# Fitting a nanobody to a charged, aromatic site

A surface that mixes glutamates, aromatic rings and exposed backbone poses a chemical problem: its charges and polar groups need water or a partner, while its rings offer nonpolar contact. A binder has to accommodate both within a few loops. Here the target is a VOC family protein from a Deltaproteobacteria bacterium, and the binder is a 113-residue nanobody. All structures and binding outcomes are computed rather than measured.

Target sequence: MGKVTVTRLYHIGIPVNDLERAEKFYVDVLGMKVKGRGAGERESNRPFFELLGYWPENLRLETAKGDVEVVLFERPKPIERDWKKDSFCHTAFSTSKEDFDLALEKMKEWGVRLHLGPIGYRGGRSLYFFDSEGNYLQLGDRG

Starting binder: QVQLQESGGGLVQPGGSLRLSCAASGTTVSKNIMGWYRQAPGKERELVASINRRGSTFYAESVEGRFTISRDNVKNTLYLQMNSLKPEDTAMYYCRDYYTDSWGQGTQVTVSS

Backbone model:
Amino acid sequence: MGKVTVTRLYHIGIPVNDLERAEKFYVDVLGMKVKGRGAGERESNRPFFELLGYWPENLRLETAKGDVEVVLFERPKPIERDWKKDSFCHTAFSTSKEDFDLALEKMKEWGVRLHLGPIGYRGGRSLYFFDSEGNYLQLGDRG
Amino acid sequence: QVQLQESGGGLVQPGGSLRLSCAASGTTVSKNIMGWYRQAPGKERELVASINRRGSTFYAESVEGRFTISRDNVKNTLYLQMNSLKPEDTAMYYCRDYYTDSWGQGTQVTVSS
């Protein structure tokens, strides 16, 4: 009996309350690149949107390597996320040691809410913080 | 306090037209996803049409080509233009503001020969 092999991650979705505010955070603080915008109002997408009953707002971003897309999905109704009730579930990104320092400076300029760190781990650092929307994130500079 | 007030329903013959209005207060129609739903006796409430913040519209298959959702941002009012009406369009029609998860009281549309 054969095994199923998942070959790669296409994208992750991150829910946001304000797409413009979130775009500025992910681009200006985390250095992501915009790949595309809009609801994708094409007939091939209709079955997905019949489950929603409306065309959602979204923004496609990518990391510097271009190996994973991060898609921001705007909620129709804002929700204050309680990350403790999600068992500290978070999304983690990596960067170079130099860019980790730059990210810290950008986060200071933005008044980013930090939870923990920078803390040392063998060969690198980790920082736990919140995006502009209250999502719990991690940035690390060890591969 | 959010209030949504529907109007414009009534009795109409098959093939006729009606324009429904939903006057909103305590919320901003142009900044929210807005929708029209309908409910016939003994049935569940179903989506008829929605419009997102950028103006992109979504229609139930049963009404596509016959109904048009729109809004007037100055009057803070959502509309549903209903053309080529059929008896199966008979229902109570409701306005929804997705942002506040609010509903109006409804307006009755009856299509009868």
């Amino acid at each position: 009996m054969g095994k199923v092999t998942v070959t790669r991650l296409y994208h992750i979705g991150i829910p946001v309350n304000d797409l413009e505010r979130a775009e500025k955070f992910y681009v200006d603080v985390l250095g992501m690149k915009v790949k595309g915008r809009g609801a994708g109002e094409r007939e091939s997408n209709r079955p997905f949107f019949e489950l929603l009953g409306y065309w959602p707002e979204n923004l496609r971003l990518e990391t510097a390597k271009g190996d994973v897309e991060v898609v921001l999905f705007e909620r129709p109704k804002p929700i204050e996320r309680d990350w403790k009730k999600d068992s500290f579930c978070h999304t983690a990104f990596s960067t170079s040691k130099e860019d980790f320092d730059l990210a810290l400076e950008k986060m200071k300029e933005w008044g980013v809410r930090l939870h923990l760190g920078p803390i040392g781990y063998r060969g690198g650092r980790s920082l736990y913080f919140f995006d502009s929307e209250g999502n719990y994130l991690q940035l690390g500079d060890r591969g | 306090q959010v209030q949504l007030q529907e109007s414009g329903g009534g009795l109409v013959q098959p093939g006729g037209s009606l324009r429904l209005s939903c006057a909103a207060s305590g919320t901003t129609v142009s900044k929210n996803i807005m929708g029209w739903y309908r409910q016939a006796p003994g049935k569940e409430r179903e989506l008829v049409a929605s419009i997102n913040r950028r103006g992109s519209t979504f229609y139930a298959e049963s009404v596509e080509g016959r109904f048009t959702i729109s809004r007037d941002n100055v009057k803070n009012t959502l509309y549903l233009q209903m053309n080529s009406l059929k008896p199966e369009d008979t229902a109570m029609y409701y306005c929804r503001d997705y942002y506040t998860d609010s509903w109006g009281q409804g307006t009755q549309v009856t299509v009868s020969s």

Numbering runs sequentially along each chain, not by an antibody scheme. Every edit is to the binder, and each mutant is compared with the working design, the best one so far.

## The three CDR loops

In CDR1, Ile33 rests against target Tyr54 and Pro76. In CDR2, Arg53 forms a salt bridge with target Glu74, and Arg54 with target Glu41 and Glu57. Would Ile33 to Leu, Arg53 to Asn and Arg54 to Tyr make a stronger or a weaker candidate?

Far weaker, the prediction suggests, and no reliable complex emerges. Removing two positive charges beside glutamates is a plausible cause, though the three edits cannot be separated.

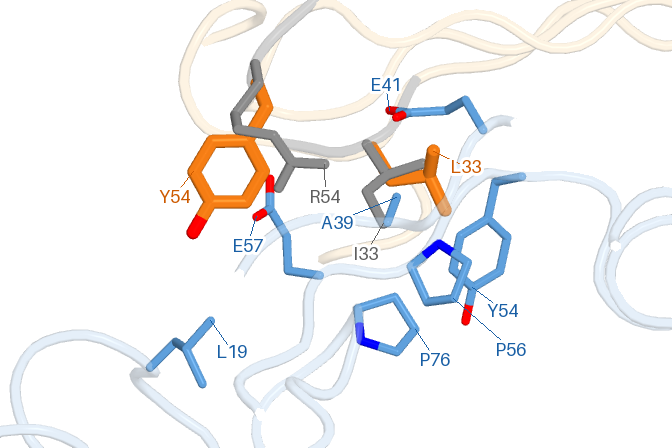
Arg54 to Tyr and Ile33 to Leu on the earlier pose near target Glu41, Tyr54 and Glu57, with old side chains gray, new ones orange and target residues blue. Dashes in these pictures mark polar contacts in a single prediction; some don't hold up in repeat predictions, and the text doesn't count them.

Binder Asn52 and Thr57 hydrogen-bond to target Trp55. Phe58 lies against target Phe49, Gly53, Tyr54 and Trp55, and CDR3's Tyr98 against target Tyr54. Are Asn52 to Leu, Thr57 to Lys, Phe58 to Met and Tyr98 to Trp worth making together?

Probably, yes. A gain in binding is predicted, and this becomes the working design. Leu52 meets target Ala39, Tyr54 and Glu57; Lys57 grazes target Glu41; Met58 touches target Gly40, Phe49 and Tyr54; and Trp98 covers target Gly53 and Tyr54. Binder Glu61 also gains a backbone hydrogen bond to target Glu50. Nonpolar packing around the target's tyrosine may explain the gain, but no single edit can claim it.

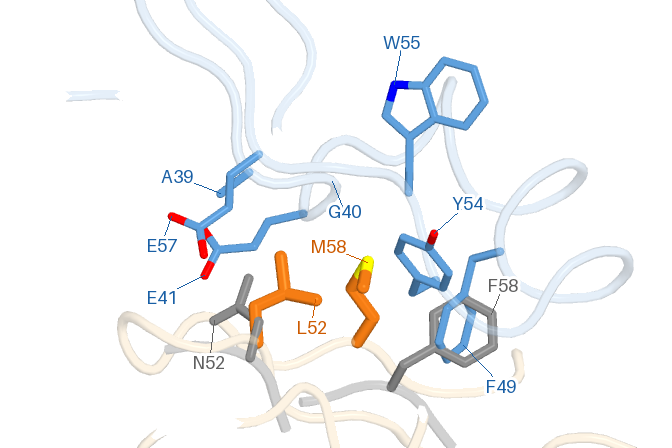
Phe58 to Met and Asn52 to Leu beside target Ala39, Phe49, Tyr54 and Trp55.

Alongside Leu52's new packing, binder Ser56 touches target Glu41, and Tyr99 touches target Lys77 and Pro78. Do Leu52 to Arg, Ser56 to Phe and Tyr99 to Met undermine the working design?

Yes, severely, in the prediction, which cannot place the mutant with confidence. A charge among nonpolar neighbors and a ring replacing a small serine are both suspects.

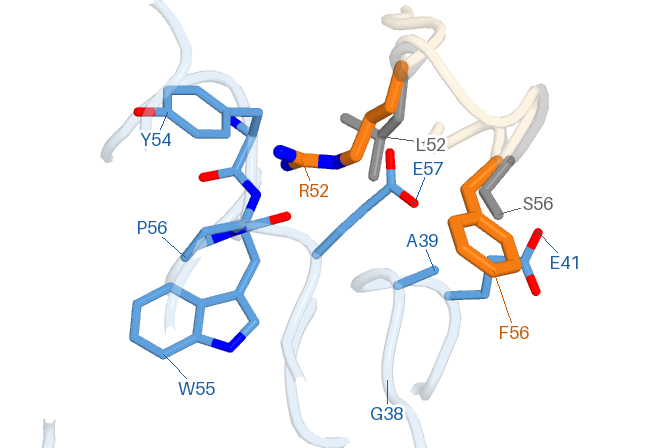
Leu52 to Arg and Ser56 to Phe on the earlier pose, near target Ala39, Glu41 and Tyr54.

Binder Ile33 and Met58 both touch target Tyr54, while Ser56 and, lightly, Lys57 touch target Glu41. What would you anticipate from Ile33 to Pro, Ser56 to Gln, Lys57 to Thr and Met58 to Asp?

A steep decline in predicted binding, with no dependable pose. Proline may distort CDR1, and aspartate brings charge to an aromatic patch; either could contribute.

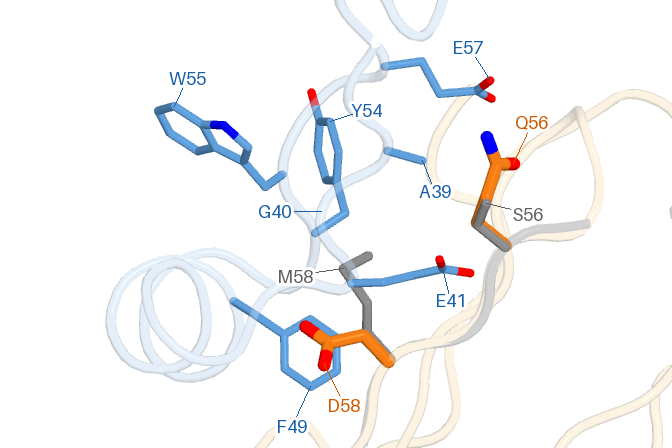
Met58 to Asp and Ser56 to Gln on the earlier pose, near target Glu41, Phe49 and Tyr54.

## CDR2 and its neighbors

In the working design, binder Arg54 forms salt bridges with target Glu20, Glu57 and Glu74, plus a backbone hydrogen bond to that Glu57. Is Arg54 to Gln alone a stronger or a weaker candidate?

Much weaker, it seems: the model finds no convincing complex. Glutamine can still donate hydrogen bonds but is shorter and neutral, so the acidic cluster probably needs arginine's charge and reach.

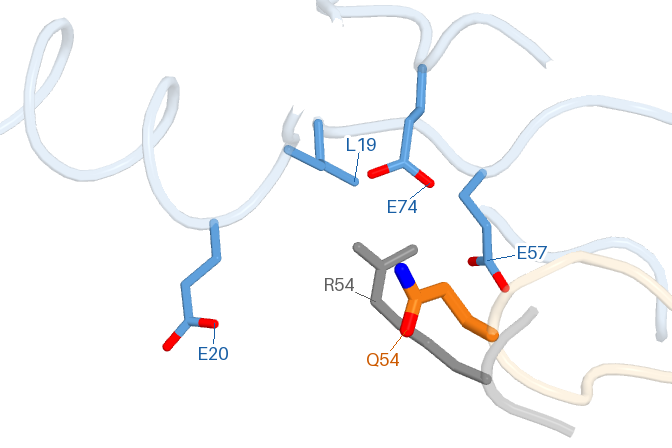
Arg54 to Gln among target Glu20, Glu57 and Glu74.

Binder Ile33 and Leu52 share target Tyr54, and Tyr99 lies against target Lys77 and Pro78. Is it worth trying Ile33 to Val, Leu52 to Asn and Tyr99 to Glu?

Probably not; binding is predicted to fall sharply, and the pose is uncertain. All three edits remove nonpolar surface, which a possible pairing of Glu99 with the target's lysine apparently cannot offset.

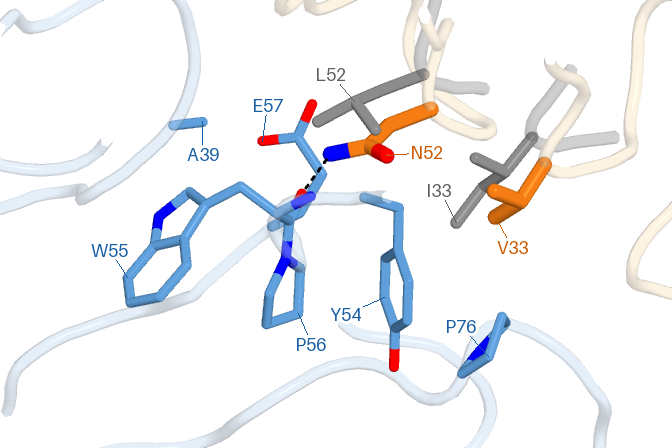
Leu52 to Asn and Ile33 to Val beside target Ala39, Tyr54 and Pro76.

Binder Ser50 hydrogen-bonds to the backbone of target Gly53. Does Ser50 to Trp undercut the working design?

Yes, the predicted loss is large, and no trustworthy pose remains. The edit removes the hydroxyl and likely forces a bulky ring into too little space.

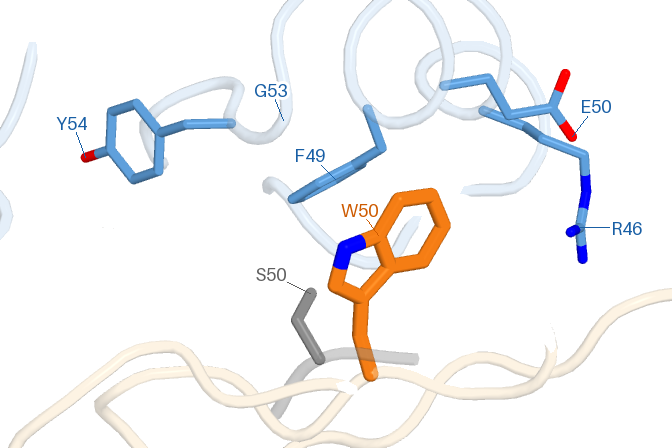
Ser50 to Trp near target Phe49, Gly53 and Tyr54.

Binder Met58 nestles against target Gly40, Phe49 and Tyr54. What would you expect from Met58 to Asn?

A large drop in modelled binding, without a credible complex. A short, polar amide is probably a poor substitute for a flexible, nonpolar chain against these rings.

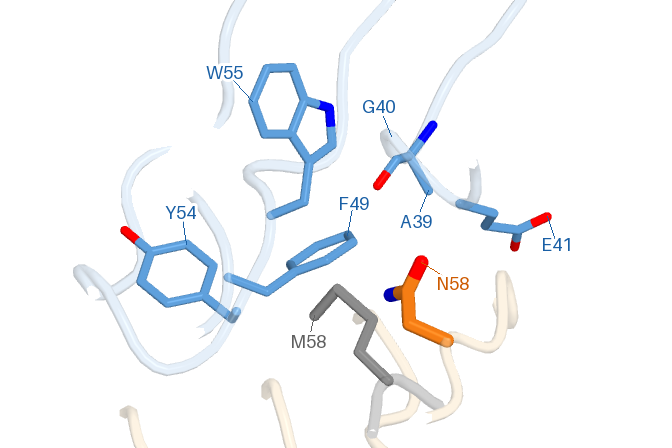
Met58 to Asn beside target Gly40, Phe49 and Tyr54.

Binder Ile33 and Trp98 flank target Tyr54, Ser50 bonds to target Gly53, and Arg54 engages three target glutamates. Would Ile33 to Glu, Ser50 to Asp, Arg54 to Phe and Trp98 to Arg strengthen or weaken the candidate?

Weaken it greatly, according to the prediction, which settles on no firm pose. Losing Arg54 might suffice, as the glutamine mutant suggests, and three new charges around the target's tyrosine could add to the cost.

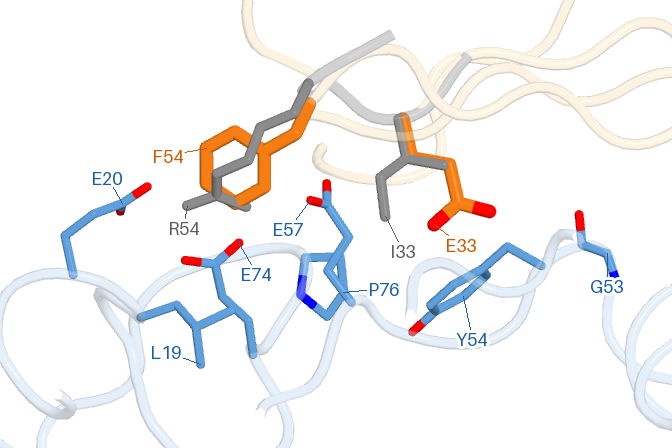
Arg54 to Phe and Ile33 to Glu on the earlier pose, near target Glu20, Tyr54, Glu57 and Glu74.

Binder Leu52 touches target Ala39, Tyr54 and Glu57, Ser56 touches target Glu41, and Tyr59 makes a backbone hydrogen bond to target Arg46. Are Leu52 to Ile, Ser56 to Ala and Tyr59 to Asn worthwhile?

Probably so. Predicted binding improves, and all three enter the working design. Ile52 adds target Trp55 to its contacts, Ala56 fits against target Gly40, Glu41 and Trp55, and Asn59 keeps the backbone bond. Binder Arg54 now reaches target Leu19, Met58 trades target Gly40 and Tyr54 for Asn45 and Arg46, and Glu61 loses its bond to target Glu50. A closer fit around the target's tryptophan may be the shared benefit.

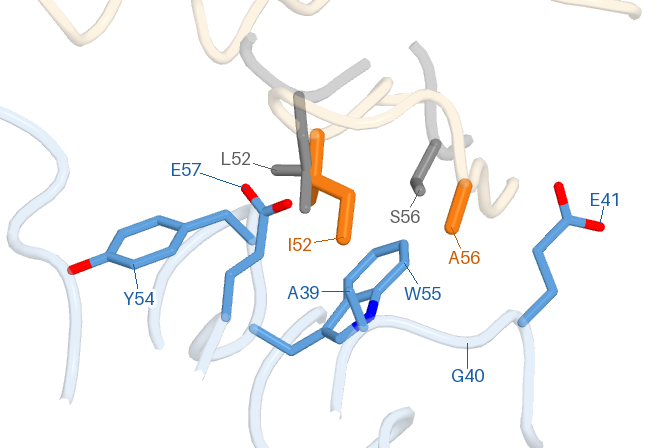
Leu52 to Ile and Ser56 to Ala beside target Gly40, Glu41 and Trp55.

Binder Ser50 still bonds to target Gly53, Arg53 pairs with target Glu74, and Arg54 spans the acidic cluster. Do Ser50 to Ala, Arg53 to Lys and Arg54 to Gln undermine this arrangement?

Yes, heavily, by the prediction, which leaves the pose unresolved. Arg54 to Gln was already damaging alone, so this mutant says little about the other two edits.

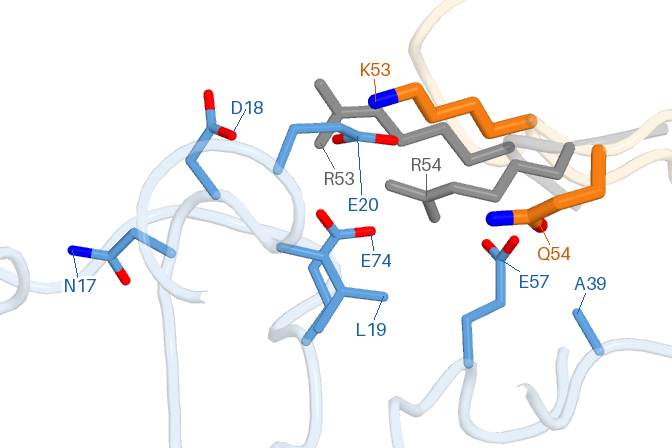
Arg54 to Gln and Arg53 to Lys on the earlier pose, near target Glu20, Glu57 and Glu74.

## Around the target's aromatic patch

Binder Ala56 sits against target Gly40, Glu41 and Trp55. What outcome would you anticipate for Ala56 to Tyr?

A large predicted decline. The tyrosine touches target Ala39, Gly40 and Glu41 but loses Trp55. A small side chain probably lets this turn approach the target more closely.

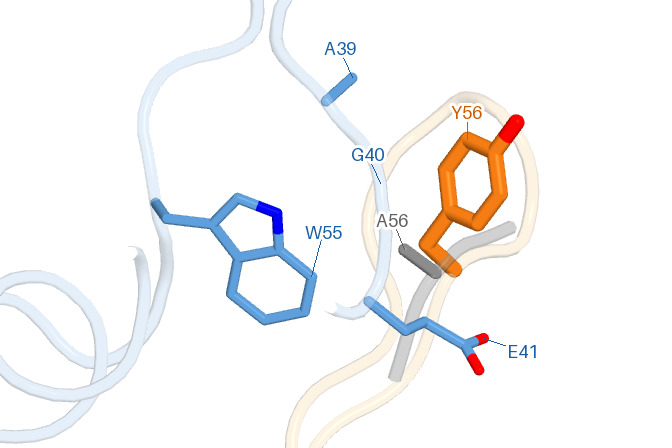
Ala56 to Tyr beside target Ala39, Gly40, Glu41 and Trp55.

Binder Met58 now lies against target Asn45, Arg46, Phe49 and Trp55. Is Met58 to Asp a stronger or a weaker candidate?

Far weaker, it appears, with no reliable modelled complex. Despite the target's nearby arginine, aspartate fares as asparagine did, suggesting that this position needs nonpolar length.

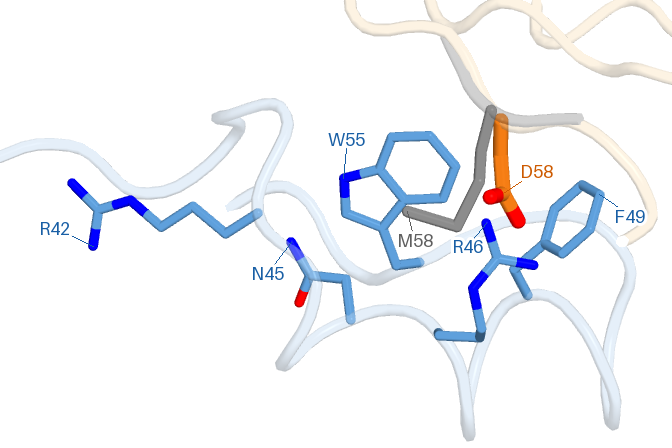
Met58 to Asp on the earlier pose, near target Arg46, Phe49 and Trp55.

Binder Ser50's partner remains the backbone of target Gly53. Is Ser50 to Leu worth a try?

Probably not; a large loss of binding is predicted. Leucine touches target Phe49, Tyr54 and Trp55 but gives up the hydrogen bond. As with tryptophan, added bulk seems a poor exchange for a small, well-placed hydroxyl.

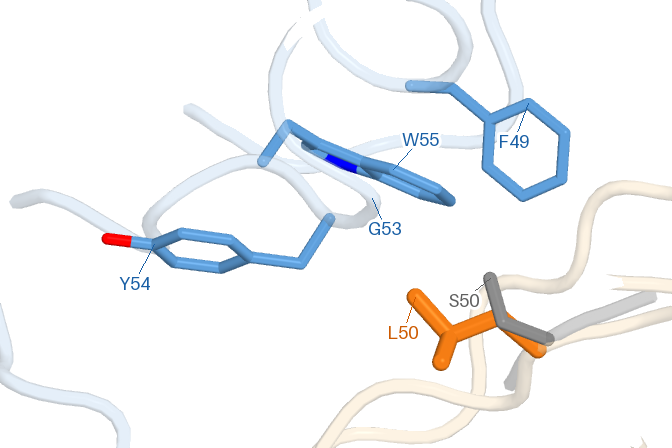
Ser50 to Leu beside target Phe49, Gly53, Tyr54 and Trp55.

Binder Ile33 still rests on target Tyr54 and Pro76. Does Ile33 to Met detract from the working design?

Yes, predicted binding falls, though less drastically. Methionine touches the same two residues, so the contacts do not explain the loss. Isoleucine's stiffer, branched shape may fit better.

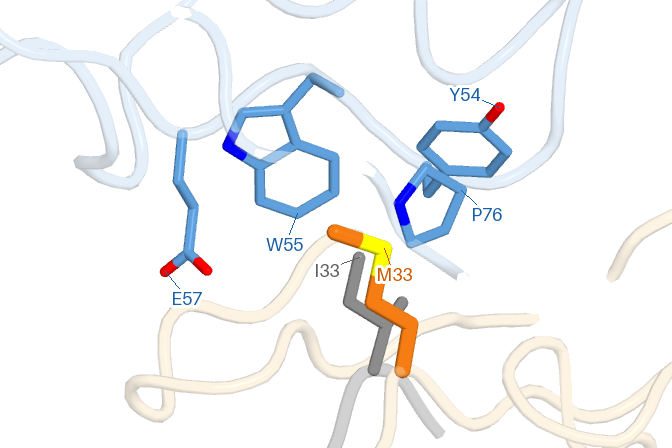
Ile33 to Met beside target Tyr54 and Pro76.

## The charged and polar contacts

Binder Arg53 forms a salt bridge with target Glu74 and a backbone hydrogen bond to target Glu57. What would you expect from Arg53 to Lys alone?

An improvement in predicted binding, and the mutant becomes the working design. Lysine keeps both interactions, adds packing against target Glu57 and Pro76, and hydrogen-bonds to the backbone of target Arg75, although binder Arg54 loses its packing on that Glu57. The compact charged tip probably suits this spot better. The earlier mutant carrying this edit concealed its value.

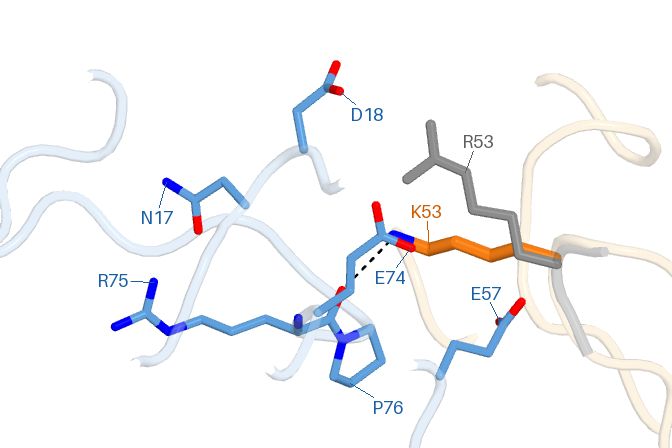
Arg53 to Lys near target Glu57, Glu74, Arg75 and Pro76.

Binder Arg54 holds three target glutamates, Ala56 touches target Gly40, Glu41 and Trp55, Asn59 bonds to target Arg46, and CDR3's Asp101 pairs with target Lys77. Would Arg54 to Glu, Ala56 to Met, Asn59 to Pro and Asp101 to Gly give a stronger or a weaker candidate?

Much weaker, in a prediction that yields no secure pose. Charge reversal within the acidic cluster is a likely cause, though extra bulk, a constrained backbone and another lost salt bridge could all contribute.

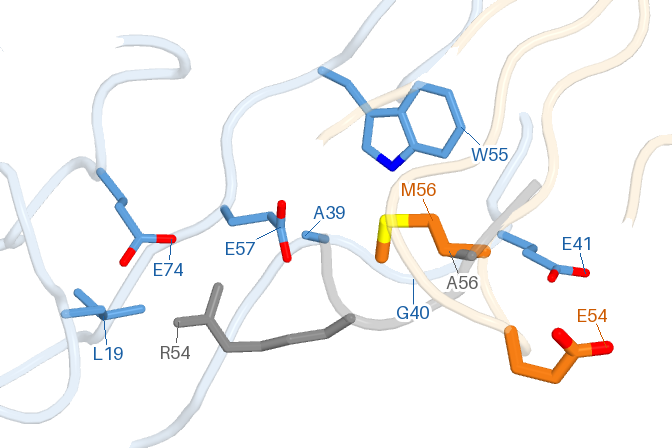
Arg54 to Glu and Ala56 to Met on the earlier pose, near target Glu41, Trp55, Glu57 and Glu74.

Binder Asn59 uses its backbone to hydrogen-bond with target Arg46. Is Asn59 to Val worth making?

Not for binding; essentially no change is expected, and Asn59 stays. Valine keeps the bond, which probably explains the tolerance. Binder Glu64 gains a salt bridge with target Arg46 but nears the like-charged target Glu43, and binder Lys53 loses contact with target Pro76.

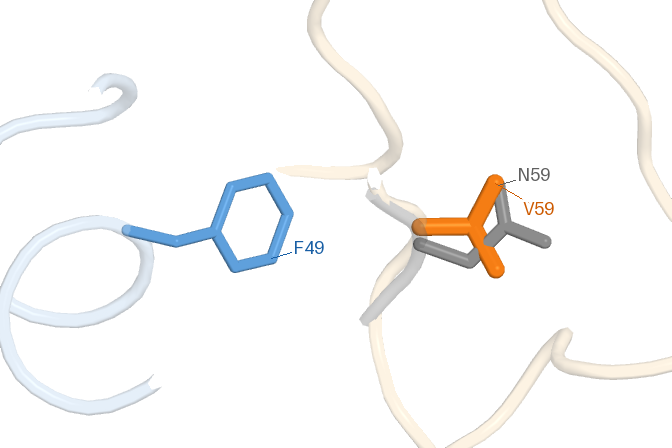
Asn59 to Val with target Phe49.

## What this target wants

The best design is the mutant that introduced Arg53 to Lys alone, which also carries Ile52, Ala56, Lys57, Met58, Asn59 and Trp98. It is predicted to bind far better than the starting nanobody, although its modelled interface is only moderately certain.

Final binder: QVQLQESGGGLVQPGGSLRLSCAASGTTVSKNIMGWYRQAPGKERELVASIIKRGAKMNAESVEGRFTISRDNVKNTLYLQMNSLKPEDTAMYYCRDWYTDSWGQGTQVTVSS

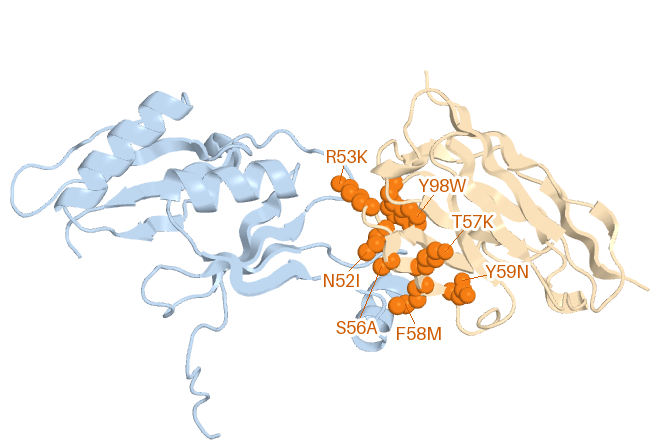
The final complex, with the target pale blue, the binder pale orange and side chains that differ from the start as orange spheres.

The predictions favor an interface carried mainly by CDR2. Binder Arg54 faces target Glu20, Glu57 and Glu74, and beside it lysine is preferred to arginine at 53. Nonpolar side chains at binder Ile33, Ile52, Met58 and Trp98 cover the patch around target Phe49, Tyr54 and Trp55, though Ile52 and Trp98 were never tested alone. Binder positions 50 and 56 favor small residues: serine to bond with the target's backbone, and alanine to sit close. Position 59 works through its backbone and accepts asparagine or valine.

The predictions argue against removing the positive charge at binder position 54, adding bulk at 50 or 56, placing a short polar residue at 58, or exchanging Ile33 for methionine.